Antibody substitutions at a helix and strand of a glyoxalase-like protein

How does an antibody grip a surface with so little to hold? The site on this glyoxalase-like domain-containing protein runs from a helix of mostly small, nonpolar side chains, through a short turn, into a strand bearing polar and charged groups. A binder must fit the first kind of surface closely while compensating the second for any water it displaces.

Target sequence: MHRSRIGVVLIDHPDASYDASAAFWAGARGGARRSSEAPGAEPYESLDRLPGEVMLELQRTGAGTPPRVHLDIETDDVEAEVARVTALGATVHERREGYVILADPGGLLFCVVPVQTGDAFAQHATTWE

Starting antibody Fv: VH: QVQLQESGPGLVKPSETLSLTCTVSGFSVSKHSWHWVRQAPGKGLEWLGVIFILGLTKYNTPFTSRLTISVDTSKNQFSLKLSSVTAADTAVYYCARGYYTYLDHWGQGTLVTVSS VL: EIVLTQSPDFQSVTPKEKVTITCRASQSVDKELHWYQQKPDQSPKLLIKHASKLVSGIPSRFSGSGSGTDFTLTINSLEAEDAATYYCQQQDTLLRTFGQGTKLEIK

This is the structural model for those sequences.
């Protein structure tokens, strides 16, 4: 028995397009980008959460990588969730310390991560038997 | 304890359809992925395909046009159909249970001979 | 396509010796490489999962190592019952999922 949900949506951009895209998406949500003392140094920044307290993050990725969106599944048991999604047809792309990068059946990368959203996880996560 | 048993005809005529069933006991067929693997006489293992818990299937490239894998949850079974067989399809056929990225339980295998 | 190449294809071995079998992947498979044993006239049996994790009930003389592209299966003190064909495996629905096999025979 363990719990999981899609808890983070990430908008990935390489450094060359990151700052313009961060300003764009903040504005698309009706706000402004948080100021940063060292623009271009942070690997992540948050926008206001989505309904259900799902995190919306911008991620600065390596040079030459394409812009993309990826999802993180947050869980209270990483290994149980990996077993569940591989039974659905995922493959393991890379195991990192504390989390796993997987591919869906079509090759789209996603991550299984520990709880990211605090109390919102307990309120919104699905319990798996 | 999980047990898998292949069943079906041991002899199939060329151009016809090879049809096998794997009966699963000790575990629900709806809870795992299920695989077919074959082995021609004196040869290595050849993975054929898989069915996942919500019915998604994936087949090894040479078999995509001829292979169908399906599940019957009411009988706790999964099946293989391979159409348009030739002598090259003569092999021992194994069913296996998937877990993570490996195959943790295997049937005993059944020899299928394709001959006139 | 990820190709798994085993070495050697065949080896005559003496009981009590240390035996090493290798598997090389054409691209990194991280630690998602598994080993199976198939004794004559039997179905394959999982020995080692995730490159190095010994399956419950498998004798401790078996061990596995490696990550990325180069993997090794070791039998530290061979017993006669270990005469079998050994396969490495990774999951790739577009490509071959098994190496070609390594057959061990007792001298």
């Amino acid at each position: 028995m363990h719990r999981s949900r899609i808890g983070v949506v990430l908008i990935d951009h390489p450094d060359a397009s990151y700052d313009a895209s961060a300003a764009f998406w903040a504005g698309a949500r009706g706000g402004a980008r948080r100021s940063s003392e060292a623009p271009g140094a942070e690997p992540y920044e948050s926008l206001d959460r989505l309904p259900g307290e799902v995190m919306l993050e911008l991620q600065r990725t390596g040079a030459g990588t394409p812009p993309r969106v990826h999802l993180d599944i947050e869980t209270d048991d990483v290994e149980a969730e990996v077993a569940r999604v591989t039974a659905l047809g995922a493959t393991v792309h890379e195991r990192r310390e504390g989390y796993v990068i997987l591919a869906d059946p079509g090759g789209l990368l996603f991550c299984v991560v520990p709880v990211q959203t605090g109390d919102a996880f307990a309120q919104h996560a699905t319990t798996w038997e | 304890q999980v047990q898998l048993q292949e069943s079906g005809p041991g002899l199939v005529k060329p151009s016809e359809t090879l049809s096998l069933t794997c009966t699963v006991s000790g575990f629900s067929v709806s809870k795992h992925s299920w695989h077919w693997v074959r082995q021609a006489p004196g040869k290595g293992l050849e993975w054929l395909g898989v069915i996942f818990i919500l019915g998604l299937t994936k087949y090894n490239t040479p078999f995509t046009s001829r292979l169908t894998i399906s599940v019957d949850t009411s009988k706790n079974q999964f099946s293989l159909k391979l159409s348009s067989v030739t002598a090259a399809d003569t092999a021992v056929y194994y069913c296996a249970r998937g877990y993570y990225t490996y195959l943790d339980h295997w049937g005993q295998g059944t020899l299928v001979t394709v001959s006139s | 396509e990820i190709v798994l190449t085993q070495s050697p294809d065949f080896q005559s071995v003496t009981p009590k010796e240390k035996v090493t079998i290798t598997c090389r992947a054409s691209q990194s498979v991280d630690k998602e490489l598994h080993w199976y044993q198939q004794k004559p006239d039997q179905s394959p049996k999982l020995l080692i999962k995730h490159a190095s994790k010994l399956v419950s009930g498998i004798p401790s003389r078996f061990s596995g190592s490696g990550s990325g592209t180069d993997f090794t299966l070791t039998i530290n003190s061979l017993e006669a019952e270990d005469a079998a064909t050994y396969y490495c495996q990774q999951q790739d629905t577009l490509l071959r999922t098994f190496g070609q096999g390594t057959k061990l025979e007792i001298k």

Every structure and outcome here is computed, and no binding has been measured. HC and LC denote the antibody's heavy and light chains, each numbered sequentially rather than by an antibody convention. Each mutant is built on, and compared with, the best design so far, called the reference.

1. Q: HC Phe52, in CDR-H2, lies against target Ala87, Leu88 and Gly89, where the helix ends. What does HC Phe52His do? A: Predicted binding is greatly reduced, and the reference stays. The mutant has no reliable placement on the target. Histidine keeps a flat ring but is smaller and more polar, probably a poor match for this nonpolar patch.

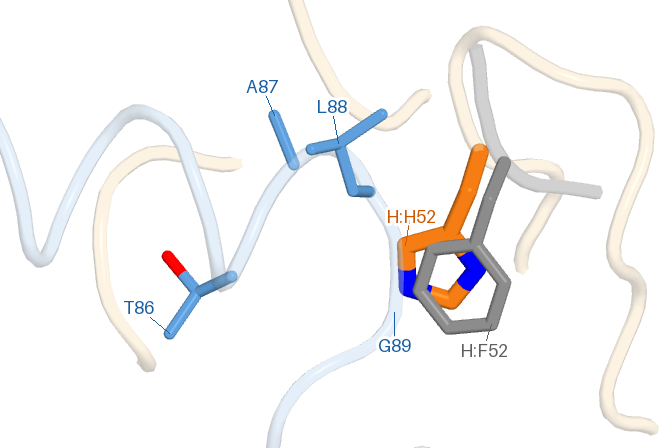
HC Phe52His, with the old side chain in gray, the new one in orange, and target Thr86, Ala87, Leu88 and Gly89 in blue. Throughout, dashed lines are the polar contacts of just the one model drawn; the description keeps to bonds found in a majority of the models.

2. Q: HC Phe52Val offers the same patch a branched hydrocarbon. How does it fare? A: It ranks far lower, with an uncertain binding geometry, so HC Phe52 remains. Being nonpolar is apparently not enough: valine likely lacks the reach and breadth of the phenyl ring.

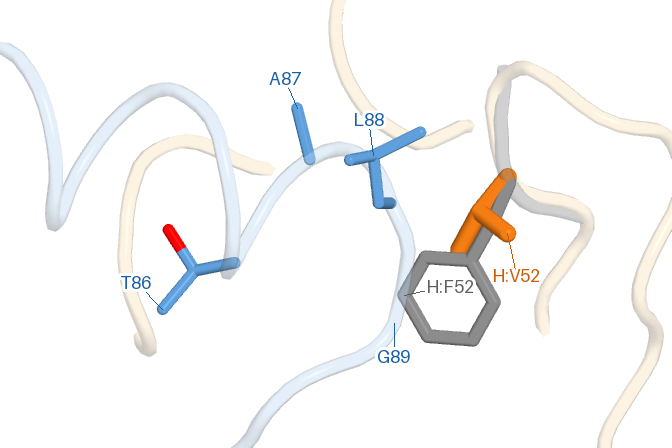
HC Phe52Val, overlaid on the reference pose, beside target Thr86, Ala87, Leu88 and Gly89.

3. Q: HC Ile53 touches target Ala87 and Leu88 and shares a backbone-to-backbone hydrogen bond with that alanine. In CDR-H3, HC Tyr100 rests on target Val82 and Ala83 and hydrogen-bonds to the backbone of target Glu79. What about HC Phe52Tyr + Ile53Val + Tyr100Phe? A: This is a predicted loss, and none of it is kept. The new contacts are unclear. Adding a hydroxyl at HC 52, shortening HC 53 or removing the hydrogen-bonding hydroxyl at HC 100 could each be responsible.

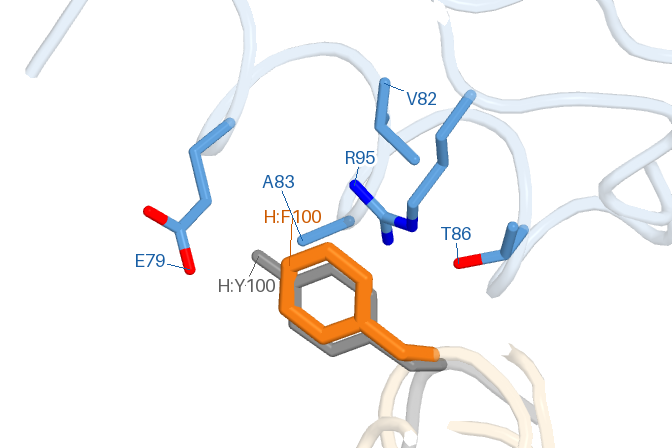
HC Tyr100Phe with target Glu79, Val82, Ala83, Thr86 and Arg95.

4. Q: HC Thr101, in CDR-H3, only grazes target Val92. What follows when HC Thr101Val trades its hydroxyl for a methyl? A: The mutant is expected to be a weaker binder, and the reference stands. No dependable pose emerges, and so faint an original contact does not explain the loss in this background.

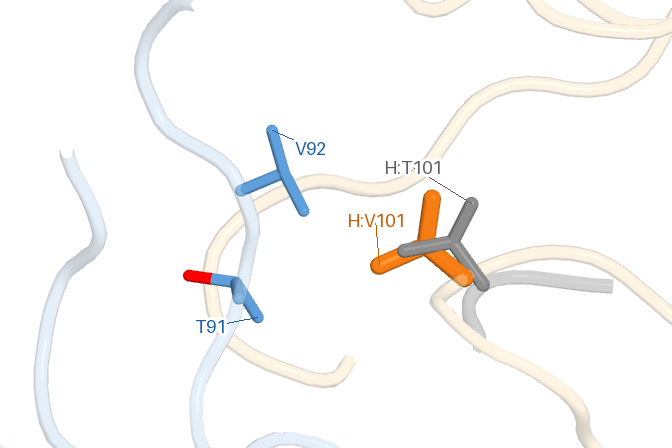
HC Thr101Val near target Thr91 and Val92.

5. Q: HC Tyr99, in CDR-H3, leans on target Ala83, while HC Phe52 and Ile53 cover the helix end. Where does HC Phe52Met + Ile53Thr + Tyr99His rank? A: Far below the reference, which is retained. The complex is too uncertain to inspect. Losing the phenyl ring may matter, as in mutants 1 and 2, but so may the two smaller, more polar side chains facing the helix.

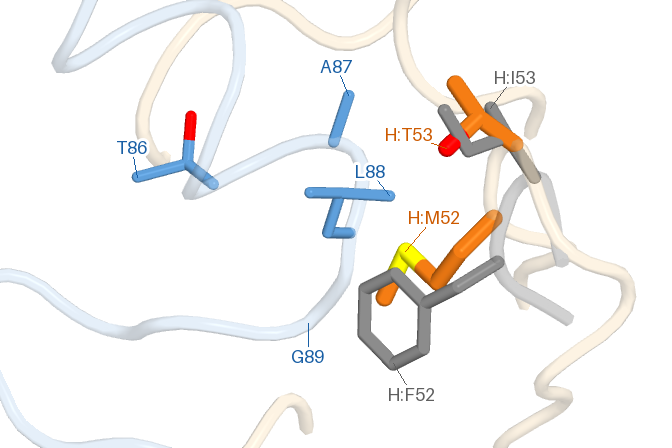
HC Phe52Met + Ile53Thr with target Thr86, Ala87, Leu88 and Gly89.

6. Q: Over on the strand, LC Glu32 of CDR-L1 touches target Val92 and forms a salt bridge with target Arg95. Does LC Glu32Tyr help or hurt? A: It is expected to hurt badly, so glutamate stays. The tyrosine cannot be placed with confidence, but a bulky neutral ring cannot form the salt bridge, which is a plausible cause.

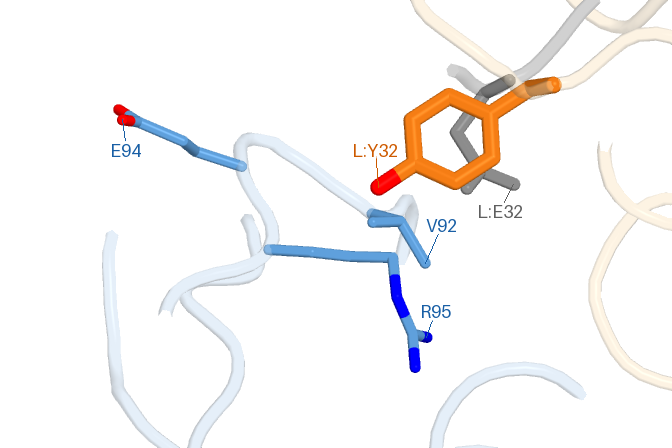
LC Glu32Tyr beside target Val92, Glu94 and Arg95.

7. Q: HC Lys58, in CDR-H2, lies along target Pro105, a loop residue, and hydrogen-bonds to its backbone. What is the effect of HC Lys58Leu? A: A large predicted loss follows, and lysine is kept. The mutant's pose is unresolved. Leucine's side chain is shorter and cannot donate a hydrogen bond, so reach, polarity or charge may count here.

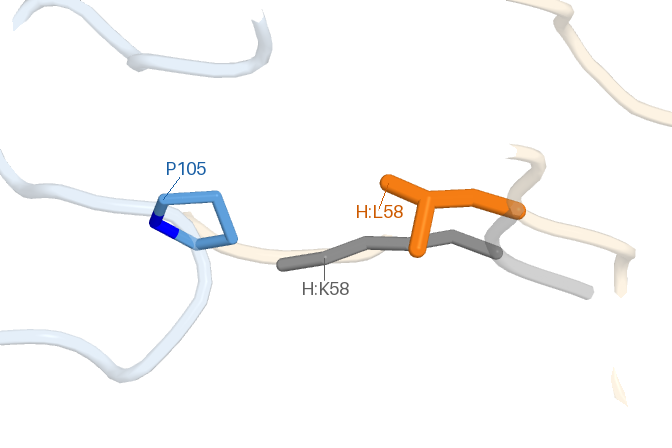
HC Lys58Leu next to target Pro105.

8. Q: HC Leu54, also in CDR-H2, meets target Leu88. How does HC Leu54Asp compare? A: Predicted binding is sharply reduced, leaving the reference in place. There is no trustworthy geometry to examine, but a carboxylate against leucine would presumably shed water without gaining a polar partner.

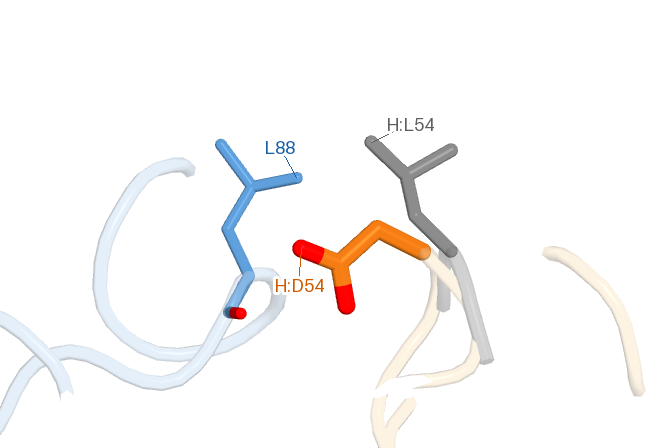
HC Leu54Asp, overlaid on the reference pose, with target Leu88.

9. Q: LC Gln91, in CDR-L3, contacts target Thr91, while HC Phe52 and Tyr100 lie along the helix. What comes of HC Phe52Trp + HC Tyr100Arg + LC Gln91Asn? A: The mutant is expected to be a much weaker binder and is set aside. Its placement is doubtful. Tryptophan might crowd the helix end, and arginine might repel nearby target Arg95, but the three substitutions cannot be judged separately.

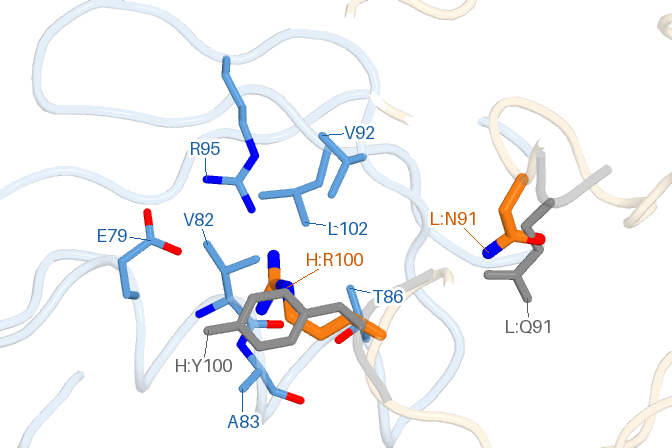
HC Tyr100Arg + LC Gln91Asn, overlaid on the reference pose, among target residues including Glu79, Val82, Ala83, Val92 and Arg95.

10. Q: HC Ser33, in CDR-H1, has no consistent contact with the target. What does HC Ser33Pro do? A: Predicted binding is improved, and this mutant becomes the reference. The proline sits against target Ala87. Its ring probably adds nonpolar contact at the helix end, and it may also stiffen the antibody loop.

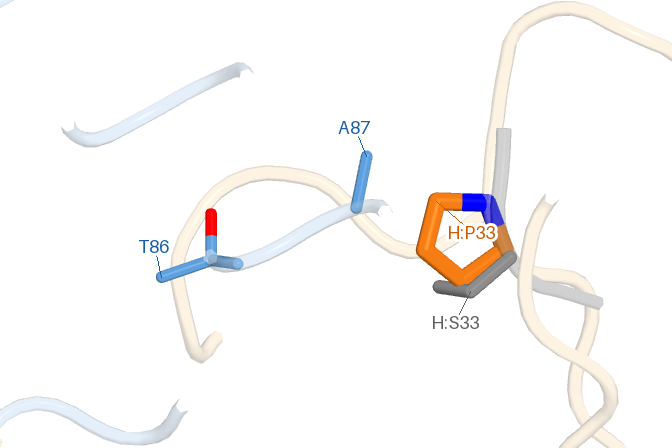
HC Ser33Pro beside target Thr86 and Ala87.

11. Q: In this reference, LC Gln91 merely brushes target Thr91. How does LC Gln91Ser rank? A: Higher, so it joins HC Pro33 in a new reference. Serine's contact with target Thr91 is just as faint, but HC Thr101 shifts from target Val92 to target Thr86. The direct contact does not explain the gain; a smaller side chain may let CDR-H3 settle differently.

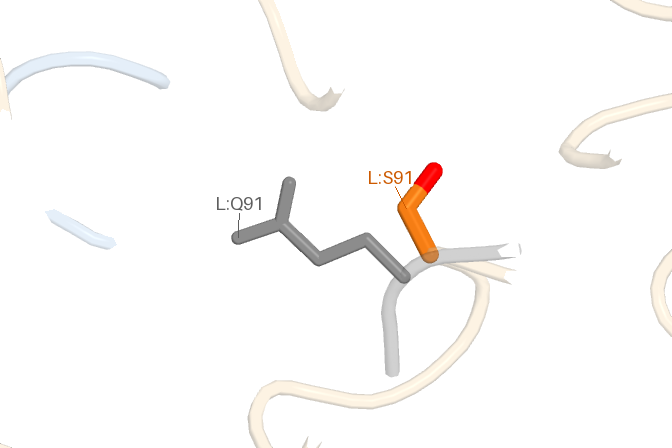
LC Gln91Ser, with no target residue near enough to be drawn.

12. Q: HC Ile53 still meets target Ala87 and Leu88, HC Tyr100 meets target Glu79, Val82 and Ala83, and LC Ser91 skims target Thr91. What about HC Ile53Met + HC Tyr100Leu + LC Ser91Leu? A: The predicted loss is large, and the reference holds. No reliable contacts can be read. Renewed bulk at LC 91, the missing tyrosine hydrogen bond and a more flexible side chain at HC 53 are all possible causes.

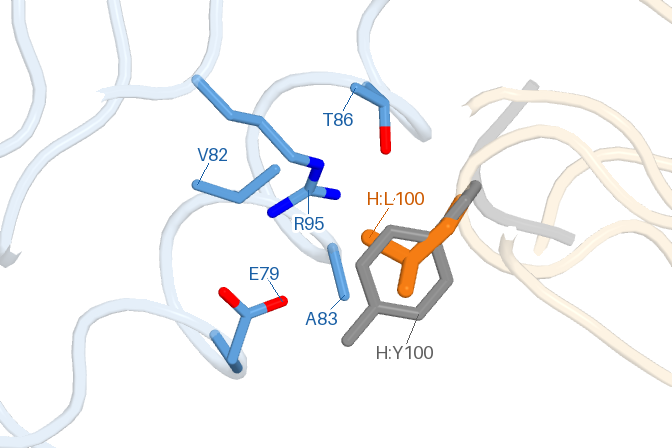
HC Tyr100Leu with target Glu79, Val82, Ala83, Thr86 and Arg95.

13. Q: HC Tyr100 has those same contacts, HC Thr101 rests on target Thr86, and the backbone of LC Asp92, in CDR-L3, hydrogen-bonds to target Thr91. What comes of HC Tyr100Asp + HC Thr101Val + LC Asp92Ile? A: It is a predicted gain, and all three enter the reference. HC Asp100 forms a salt bridge with target Arg95 and hydrogen-bonds through its backbone to target Thr86, which HC Val101 also touches. LC Ile92 lies against target His93, and LC His50 now reaches target Arg95. The added charge pair is an attractive explanation, but no substitution can take sole credit. Since HC Thr101Val alone ranks lower in mutant 4, either its effect depends on its neighbours or the others outweigh it.

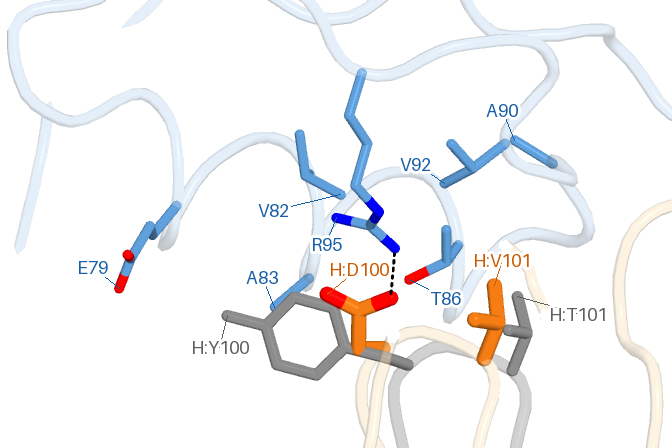
HC Tyr100Asp + Thr101Val among target residues including Glu79, Val82, Thr86, Val92 and Arg95.

14. Q: LC Ser91 remains at the fringe of target Thr91. What happens when LC Ser91Thr adds a methyl group? A: Predicted binding is essentially unchanged, and serine stays. Threonine makes the same marginal contact, while LC Ile92 loses touch with target His93. This suggests that either small hydroxyl side chain fits, and that the histidine contact is not decisive.

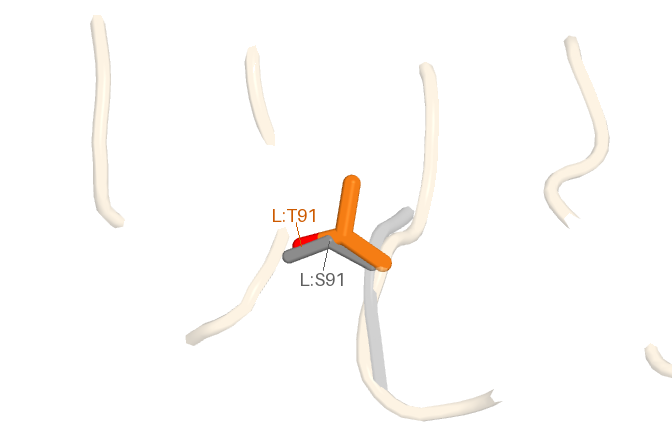
LC Ser91Thr, with no target residue within drawing distance.

The best design is mutant 13, which carries HC Ser33Pro + Tyr100Asp + Thr101Val and LC Gln91Ser + Asp92Ile. It ranks far higher than the start in predicted binding, though its interface is modelled with only moderate confidence.

Final sequence: VH: QVQLQESGPGLVKPSETLSLTCTVSGFSVSKHPWHWVRQAPGKGLEWLGVIFILGLTKYNTPFTSRLTISVDTSKNQFSLKLSSVTAADTAVYYCARGYDVYLDHWGQGTLVTVSS VL: EIVLTQSPDFQSVTPKEKVTITCRASQSVDKELHWYQQKPDQSPKLLIKHASKLVSGIPSRFSGSGSGTDFTLTINSLEAEDAATYYCQQSITLLRTFGQGTKLEIK

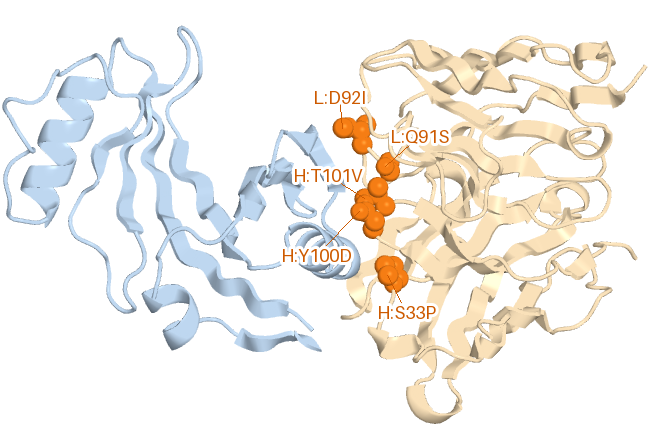
The whole final complex, with the target in pale blue, the binder in pale orange, and side chains that differ from the start as orange spheres.

What, then, does this target want? At the helix end, the predictions favor close nonpolar cover: a phenyl ring at HC 52, leucine at HC 54 against target Leu88, and proline at HC 33 against target Ala87. HC Ile53 adds a backbone hydrogen bond, and HC Tyr99 and Val101 extend the cover along the helix. HC Leu56 and LC Leu94 meet target Pro105. Lysine is favored over leucine at HC 58, although its contact with that proline is not evident in the final interface.

At the strand, the predictions favor negative charge around target Arg95, supplied by LC Glu32 and, on less direct evidence, HC Asp100, with a hydrogen bond from LC His50. LC 91 does best with a small side chain, serine or threonine. They argue against shrinking HC 52 or making it polar, placing a carboxylate against target Leu88, and trading the LC 32 salt bridge for an aromatic ring.